The target is the ribonuclease P protein component of an Acholeplasmataceae bacterium.

Target sequence (residues cited without a prefix): MNRKYCLKKSKEIEKLIKARRSVGDHYYTVYYEFKEDALPQVAVSVSKKIKTAVAKNYEKRVIREILRPVLSLLAGTKVLVVAKQAAREIRFAEKKERLLKLIKRINKEKK

Starting antibody Fv (heavy chain H: and light chain L:, each numbered sequentially): VH: QVQLVQSGAEVKKPGASVKVSCKASGYTSTNYAIVWVRQAPGQGLEWMGDLLAIVNFPFYSENFKGRVTMTRDTSTSTVYMELSSLRSEDTAVYYCAREDWTKTYPIHWGQGTLVTVSS VL: DIQMTQSPSSLSASVGDRVTITCQASQDIRKYLSWYQQKPGKAPKLLIYYADRLEDGVPSRFSGSGSGQDYTLTISSLQPEDFATYYCLQDNIYPYTFGQGTKLEIK

Predicted starting complex, target first:
């Protein structure tokens, strides 16, 4: 994922969580905030229940891979995507379906 | 102006497959989905699924999952819906329609394709 | 899945009448509801989106209202070209679901 689309500052990530705007399912939670005319900003995290570095890195890489081709749909949006433990139990195609559904729900809130 | 042109009517036997095409013109971005809706004779509208164009990714109705495949050919701006293991109750008019990513309701509709499944 | 129930299933009315058609969702759909008109042999045509917004080119005698689970399409003065079948569609969450339709016939 291009660095200009990465949300990296921990204070901005904390602000995003505190705003309490989120969508989610059994597998993922996505916190979001709208900012007019901003480039997409994406942060990726995993649940603390995901213990090993290999598992953490895999789930983060999957999220980035799914989101990369749809960044244009996140224009003017800051998001934090959090993989839950249950995400480890489903295949890539289902992870993609779940995440894209959540992104579509966020986009509907952009009025 | 957006136009959706579908392939012509088809007659199929039970157990066969059908592949309906939907050619789009007048699009200026890939931020859209192509929705497939069918209508059996004298019946209402049934959502079959949609295809998110930018990533060529389908969302299928559970009623058709396992029998339906939706794909996009970017070189021709053509979207396809293939329904396999046809039964007589699959006799219907099949519509494609376009929705914008931010507007999740179908706006522009194709003319419909009658698929008749008979022995 | 969200069930959409239209009422009535059919009705007869005269040119000039005021007609209302309702859709009830099995759960809150947050105004993500659209109305379509379909004439025999034709594709559906969008009339109303986001519960109460009129699509460009649709006559102003059509209007929509509602929120939560309960939504209404109103035709203030029927014209001969309005005799058709009407469908609501919810697009709040997958799977998207249509109402069963309301057939509006000339009396």
């Amino acid at each position: 994922m291009n660095r200009k689309y990465c949300l990296k500052k921990s204070k901005e990530i904390e602000k995003l969580i505190k705003a309490r705007r989120s969508v989610g399912d059994h597998y993922y939670t996505v916190y979001y905030e709208f900012k007019e005319d901003a480039l997409p900003q994406v942060a990726v995290s995993v649940s603390k229940k995901i213990k090993t570095a290999v598992a953490k890195n895999y789930e983060k890489r999957v999220i980035r891979e799914i989101l990369r081709p749809v960044l244009s749909l996140l224009a003017g949006t800051k998001v934090l995507v959090v993989a839950k433990q249950a995400a480890r139990e489903i295949r890539f195609a289902e992870k993609k379906e779940r995440l894209l559904k959540l992104i579509k729900r966020i986009n509907k809130e952009k009025k | 102006q957006v136009q959706l042109v579908q392939s012509g009517a088809e007659v199929k036997k039970p157990g066969a497959s059908v592949k309906v095409s939907c050619k789009a013109s007048g699009y200026t971005s890939t931020n859209y989905a192509i929705v497939w809706v069918r209508q059996a004779p004298g019946q209402g509208l049934e959502w079959m699924g949609d295809l998110l164009a930018i990533v060529n990714f389908p969302f299928y109705s559970e009623n058709f999952k396992g029998r339906v495949t939706m794909t996009r050919d970017t070189s021709t701006s053509t979207v396809y819906m293939e329904l396999s293991s046809l039964r007589s109750e699959d006799t219907a008019v099949y519509y494609c329609a376009r929705e914008d990513w931010t507007k999740t309701y179908p706006i522009h509709w194709g003319q419909g394709t009658l698929v008749t499944v008979s022995s | 899945d969200i069930q959409m129930t239209q009422s009535p299933s059919s009705l007869s009315a005269s040119v000039g009448d005021r007609v209302t058609i309702t859709c009830q969702a099995s759960q809150d759909i947050r105004k993500y509801l659209s109305w379509y008109q379909q004439k025999p042999g034709k594709a559906p045509k969008l009339l109303i989106y986001y519960a109460d917004r009129l699509e460009d080119g649709v006559p102003s005698r059509f209007s929509g209202s509602g929120s939560g689970q309960d939504y209404t399409l109103t035709i203030s003065s029927l014209q001969p070209e309005d005799f058709a079948t009407y469908y609501c569609l919810q697009d709040n969450i997958y799977p998207y679901t249509f109402g069963q339709g309301t057939k509006l016939e000339i009396k």

All structures and outcomes described here are computed predictions, not measurements.

## Variant 1

With H:I54F and L:Y94D, the binder is predicted to hold the target less tightly than the starting design, which remains the working design. H:F54 makes fuller contact with L73. L:D94 forms a salt bridge to K104, but gives up the tyrosine's packing against K101 and K104, and H:E99 loses its own bridge to K104. The new charge thus seems to replace an existing pairing at the cost of an aromatic surface.

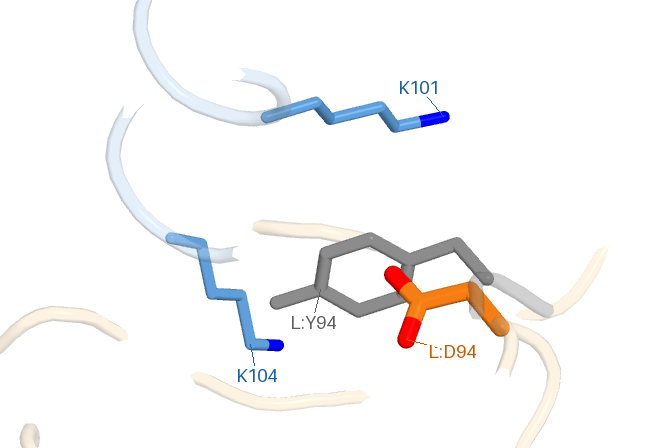
L:Y94D beside K101 and K104, with the old side chain in gray, the new in orange and target residues in blue. These views use one predicted model apiece and draw its polar contacts as dashes; only those that persist from model to model count as bonds in the text.

## Variant 2

Comparing H:F59Y, L:Y32R and L:N92P with the working design, the predicted advantage lies with the working design. H:Y59 keeps E97 and K101 but loses hydrophobic L100. L:R32 trades packing against K108 for a salt bridge to E109, and L:P92 drops a backbone hydrogen bond to K108. The added ion pair apparently fails to offset these losses.

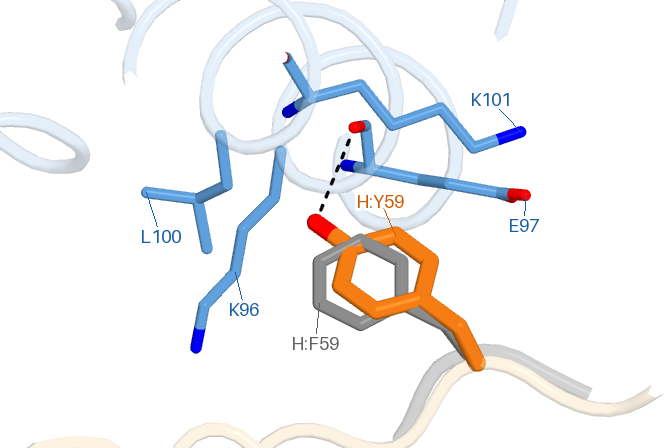
H:F59Y with target residues K96, E97, L100 and K101.

## Variant 3

The L:R30S, L:Y96W variant is expected to bind far more weakly than the working design. Serine abolishes the salt bridge from L:R30 to E109. L:W96, lacking the tyrosine hydroxyl, loses the hydrogen bond to K104 and only grazes that lysine. L:D91 gains a bridge to K108, but either lost polar link could matter more.

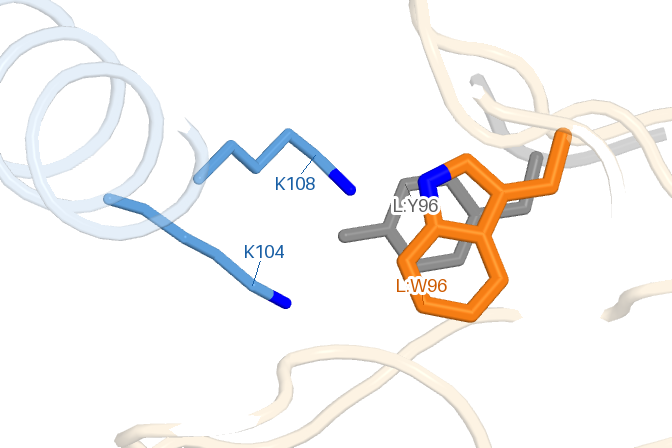
L:Y96W with target residues K104 and K108.

## Variant 4

For H:E99Q with H:T102F, predicted binding is about flat, and neither substitution is kept. Neutral H:Q99 gives up the salt bridge to K104, while the larger H:F102 lies against L73 and N107, and H:T104 gains a hydrogen bond to K108. Gains and losses may cancel, or each may be small.

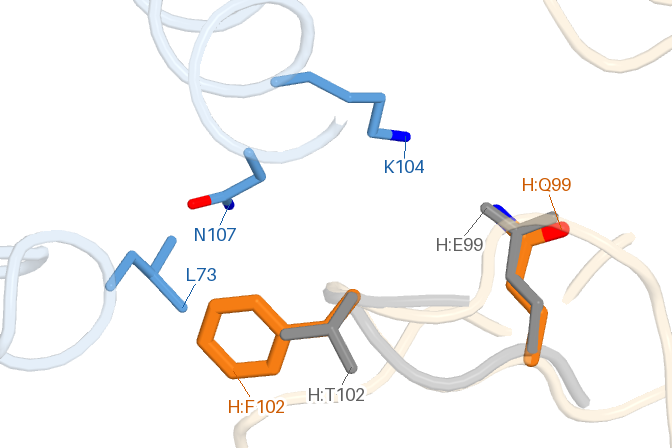
H:T102F and H:E99Q with target residues L73, K104 and N107.

## Variant 5

The complex bearing H:E99Y, L:N92D and L:Y94V is predicted to be much looser than that of the working design. H:Y99 and L:V94 still touch K104, but no longer supply a salt bridge and a hydrogen bond, respectively. L:D92 exchanges its backbone bond to K108 for a bridge to R105. Surrounding the K104 charge while removing polar partners is a plausible cost.

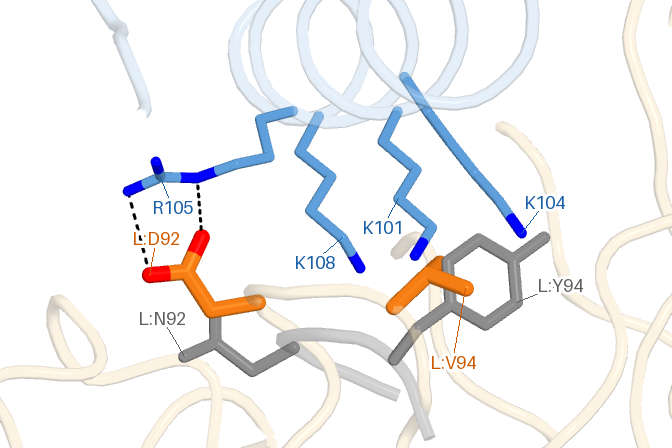
L:Y94V and L:N92D with target residues K101, K104, R105 and K108.

## Variant 6

H:T30N with L:Y32W is predicted to enhance affinity, and this variant becomes the working design. Neither residue at H:30 has a stable target contact. L:W32 gives up a hydrogen bond to the K108 backbone but spreads across K108 and K111, while L:Y50 loses its hydrogen bond to K111. The broad indole may suit the aliphatic stems of these lysines, although its effect is not isolated.

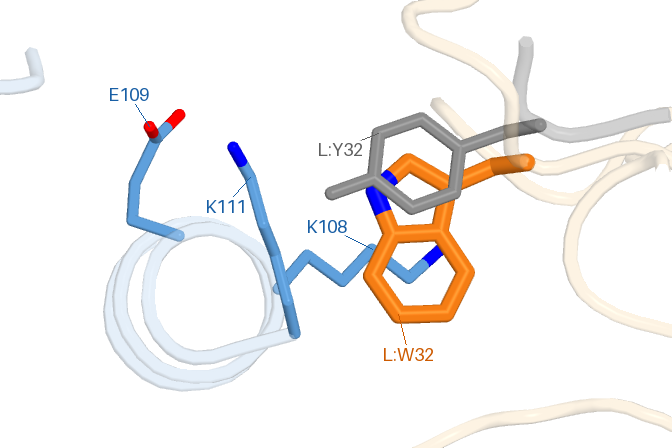
L:Y32W with target residues K108, E109 and K111.

## Variant 7

With H:F59E and L:N92W, the binder is expected to bind far less tightly than the working design. Previously, H:F59 rested against E97, L100 and K101, and the L:N92 backbone bonded to K108. The variant cannot be placed reliably on the target, so its contacts are unknown. A carboxylate near E97 and L100 could be unfavorable, as could added bulk at L:92.

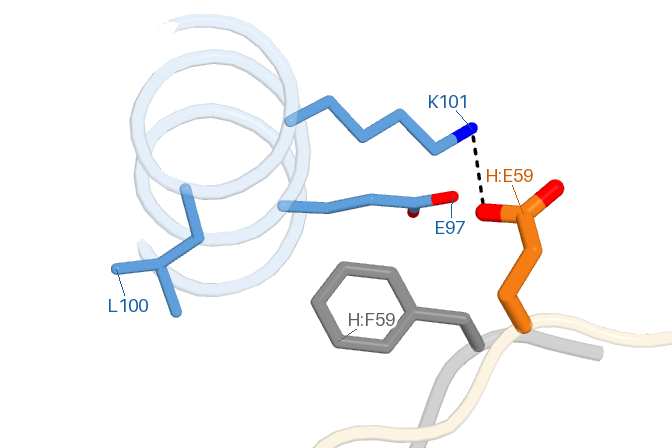
H:F59E with target residues E97, L100 and K101.

## Variant 8

Between the H:W101Y, L:N92V variant and the working design, the prediction strongly favors the working design. H:W101 spans L73 and K104, whereas the smaller tyrosine retains only L73. L:V92 loses the backbone hydrogen bond to K108, and H:T104 disengages from K104. A poorer hold on both lysines probably contributes.

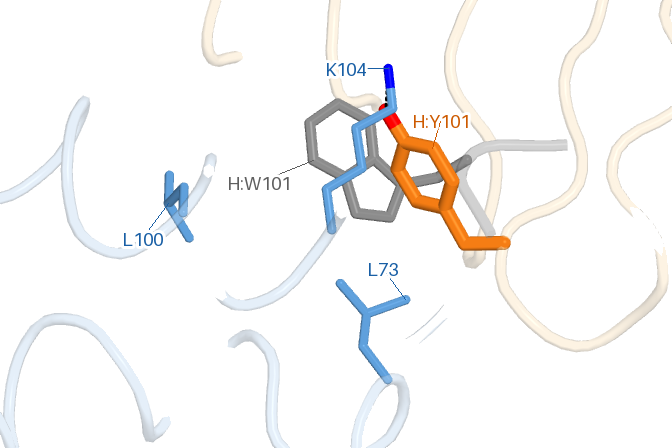
H:W101Y with target residues L73, L100 and K104.

## Variant 9

The H:N31R, H:K103S variant is predicted to bind more strongly than the working design, and both substitutions are carried forward. H:R31 stays against L73 but loses the asparagine's hydrogen bond to S72, and H:103 has no lasting contact before or after. The benefit may be indirect: H:W101 gains hydrogen bonds to the L73 backbone and, through its own backbone, to N107, and H:I54 meets V70, although H:T104 loses packing. Removing a lysine may also ease repulsion from this basic surface.

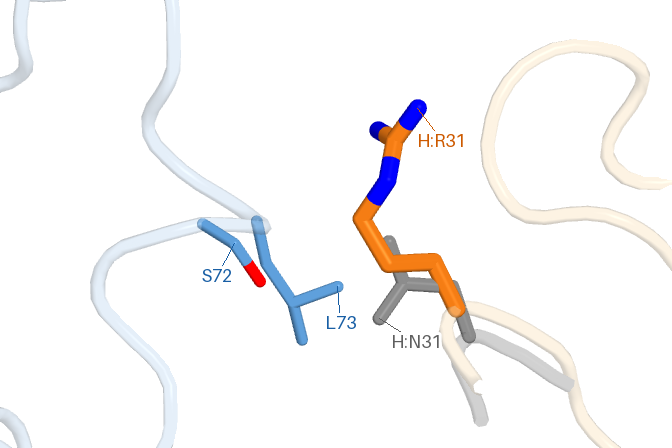
H:N31R with target residues S72 and L73.

## Variant 10

For L:R53T with L:N92D, predicted binding is down relative to the working design. L:T53 loses a marginal contact with K111, and L:D92 makes a backbone hydrogen bond to K108 without forming a salt bridge. H:T104 re-engages K104 and K108, but the recently gained H:W101 hydrogen bonds and the H:I54 contact with V70 disappear, which may explain the decline.

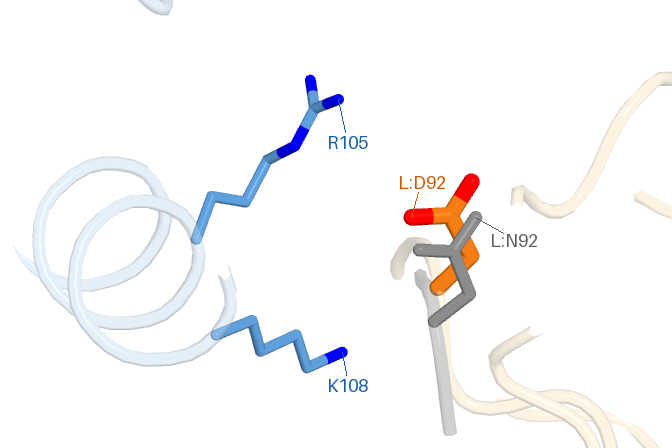
L:N92D with target residues R105 and K108.

## Variant 11

The complex bearing H:T102I and H:T104V is computed to be looser than that of the working design. H:I102, like the threonine, finds no consistent partner. H:V104 settles against K104 and K108, where threonine only brushed N107 and K108. Again the H:W101 hydrogen bonds and the H:I54 contact with V70 are lost, suggesting that they outweigh extra packing at H:104.

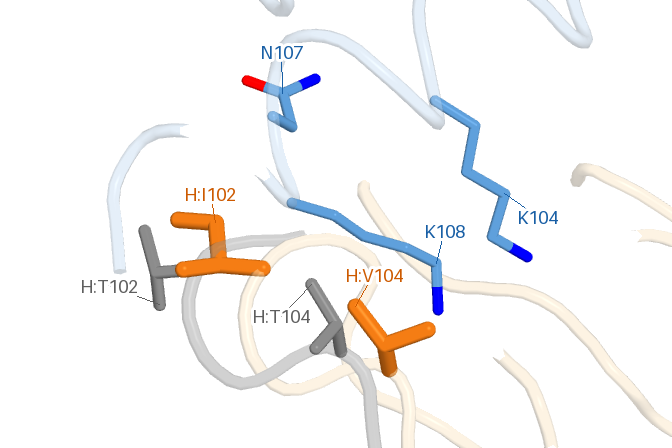
H:T104V and H:T102I with target residues K104, N107 and K108.

## Variant 12

The combination of H:A53V, H:P106I and L:N92D is predicted to enhance affinity and becomes the working design. Here L:D92 forms a salt bridge to R105, replacing a glancing contact with K108. Neither heavy-chain position engages the target directly, but the new residues may reshape their loops: H:V55 reaches K96, H:W101 reaches L100 and H:T104 meets N107. Meanwhile, H:D50 loses its bridge to K104, and H:W101 loses I103 and its bond to the L73 backbone. Since L:N92D also appears in variants 5 and 10, it does not ensure a gain.

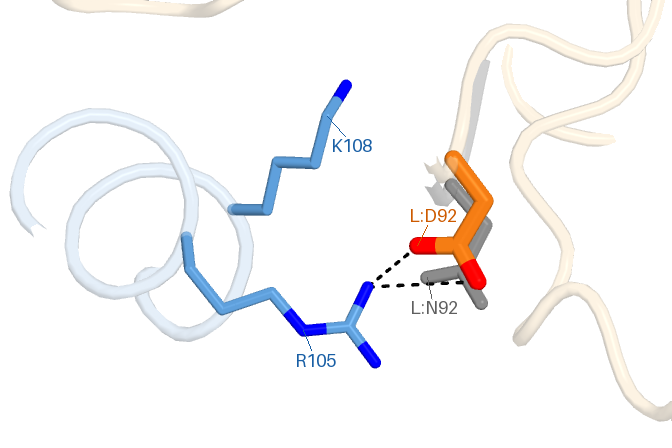
L:N92D beside R105 and K108 of the target.

## Variant 13

With H:F59L and H:T102S, the binder is predicted to bind much less tightly than the working design. Leucine retains K101 but not the phenyl ring's contacts with E97 and L100, and H:W101 also leaves L100. H:102 is peripheral in both forms. Hydrophobicity alone therefore seems insufficient at H:59, where the ring's reach may matter.

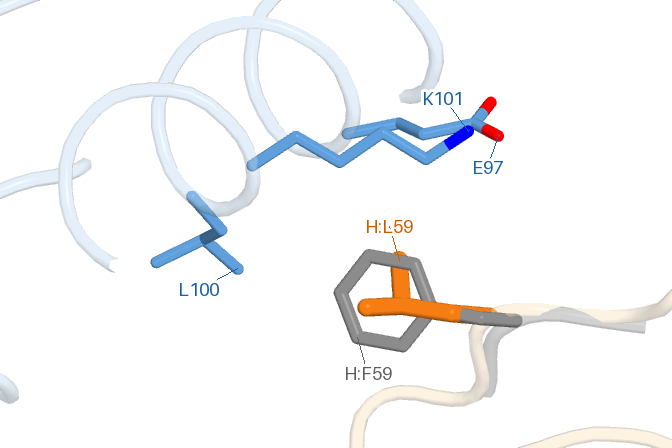
H:F59L with target residues E97, L100 and K101.

## Variant 14

Setting H:I106D and L:W32Y against the working design, the computed advantage goes to the working design. The restored tyrosine still meets K108 and adds a hydrogen bond to E109. H:D106 remains off the target, but nearby H:T104 loses N107 and K108, while H:D50 and L:D91 gain salt bridges. The result fits the preference for tryptophan suggested by variant 6, though a disturbed CDR-H3 loop could equally explain it.

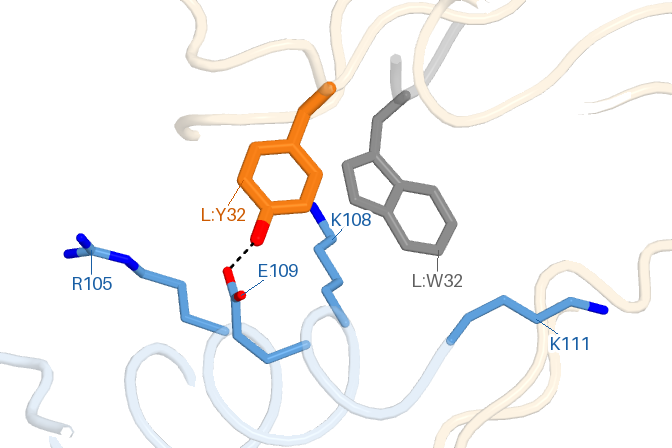
L:W32Y with target residues R105, K108, E109 and K111.

## Variant 15

The H:E99K, H:Y105W variant is expected to show far weaker binding than the working design. H:K99 replaces the salt bridge to K104 with a positive charge close to that lysine. H:105 stays out of contact, but H:W101 and H:T104 lose their hydrogen bonds to N107 and K108. Because neutral glutamine is tolerated in variant 4, repulsion is a likelier cause than the missing bridge alone.

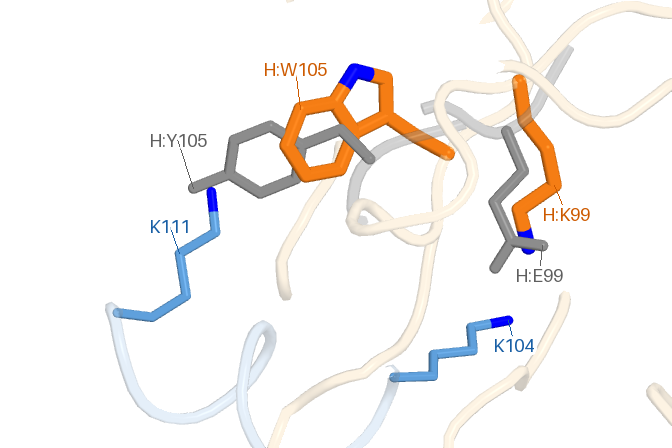
H:E99K and H:Y105W with target residues K104 and K111.

## Variant 16

For H:F57P with H:S103Y, predicted binding is sharply down from the working design. H:F57 covers K96, E97 and L100, whereas proline reaches only K96, and H:L52 also loses L100. H:Y103, like the serine, makes no sustained contact. Proline probably uncovers the hydrophobic patch and may also distort CDR-H2.

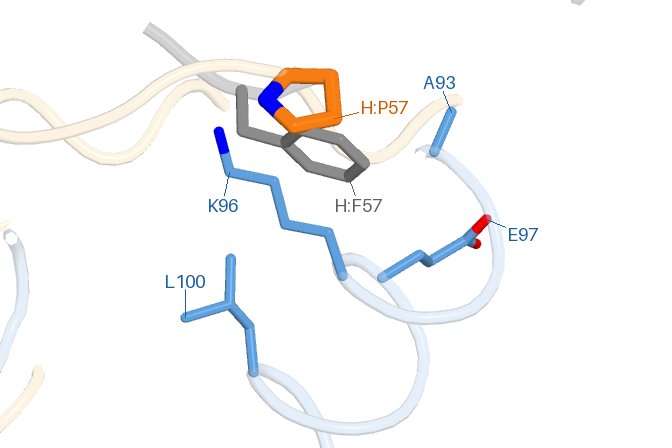
H:F57P with target residues A93, K96, E97 and L100.

## Variant 17

The complex bearing H:F57Y and L:Y94N is predicted to be far looser than that of the working design. H:Y57 preserves the contacts with K96, E97 and L100, but the short L:N94 loses both the packing against K101 and the hydrogen bond to K104. This points to L:94, although neighbors of H:57 also shift, with H:L52 and H:I54 leaving L100 and V70 for L73.

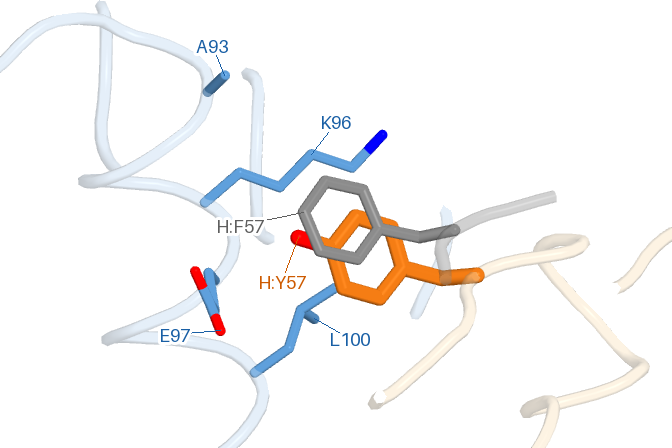
H:F57Y with target residues A93, K96, E97 and L100.

## Final design and target preferences

The best design is variant 12, predicted to bind far more strongly than the starting design through a confidently modelled interface. It carries H:T30N, H:N31R, H:A53V, H:K103S, H:P106I, L:Y32W and L:N92D.

Final sequence: VH: QVQLVQSGAEVKKPGASVKVSCKASGYTSNRYAIVWVRQAPGQGLEWMGDLLVIVNFPFYSENFKGRVTMTRDTSTSTVYMELSSLRSEDTAVYYCAREDWTSTYIIHWGQGTLVTVSS VL: DIQMTQSPSSLSASVGDRVTITCQASQDIRKWLSWYQQKPGKAPKLLIYYADRLEDGVPSRFSGSGSGQDYTLTISSLQPEDFATYYCLQDDIYPYTFGQGTKLEIK

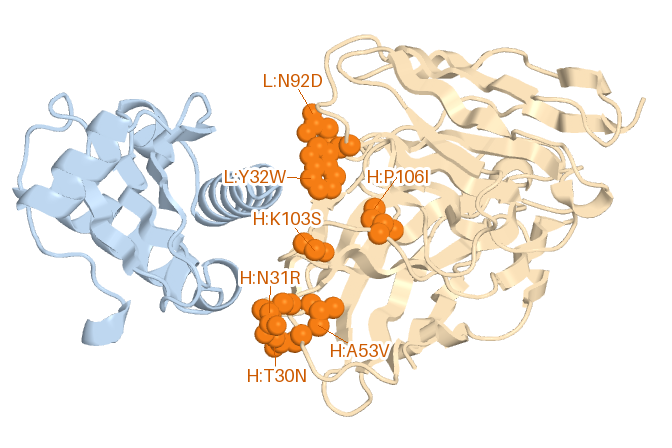
The final complex, with the target in pale blue, the binder in pale orange and side chains that differ from the start as orange spheres.

The predictions favor a binder that lays aromatic side chains along the target's lysine-rich helix and offers polar partners to its charges. Phenylalanines at H:57 and H:59 cover the surface around L100, helped by H:L52. Tryptophan at H:101 spans L73, L100 and K104 and bonds through its backbone to N107, while aliphatic H:I54 and H:V55 cover V70. K104 is best served by tyrosine hydroxyls at L:94 and L:96 together with H:E99, although glutamine is tolerated there alongside H:T102F. Farther along, the favored arrangement places tryptophan at L:32 against K108, aspartate at L:92 opposite R105 and arginine at L:30 opposite E109.

The predictions disfavor a positive charge at H:99, smaller residues at H:57, H:59, H:101 or L:94, and trading aromatic packing for a new salt bridge. Positions without direct contact also deserve attention, since every accepted variant changes at least one. All substitutions were made in combination, so these preferences for individual positions remain inferences.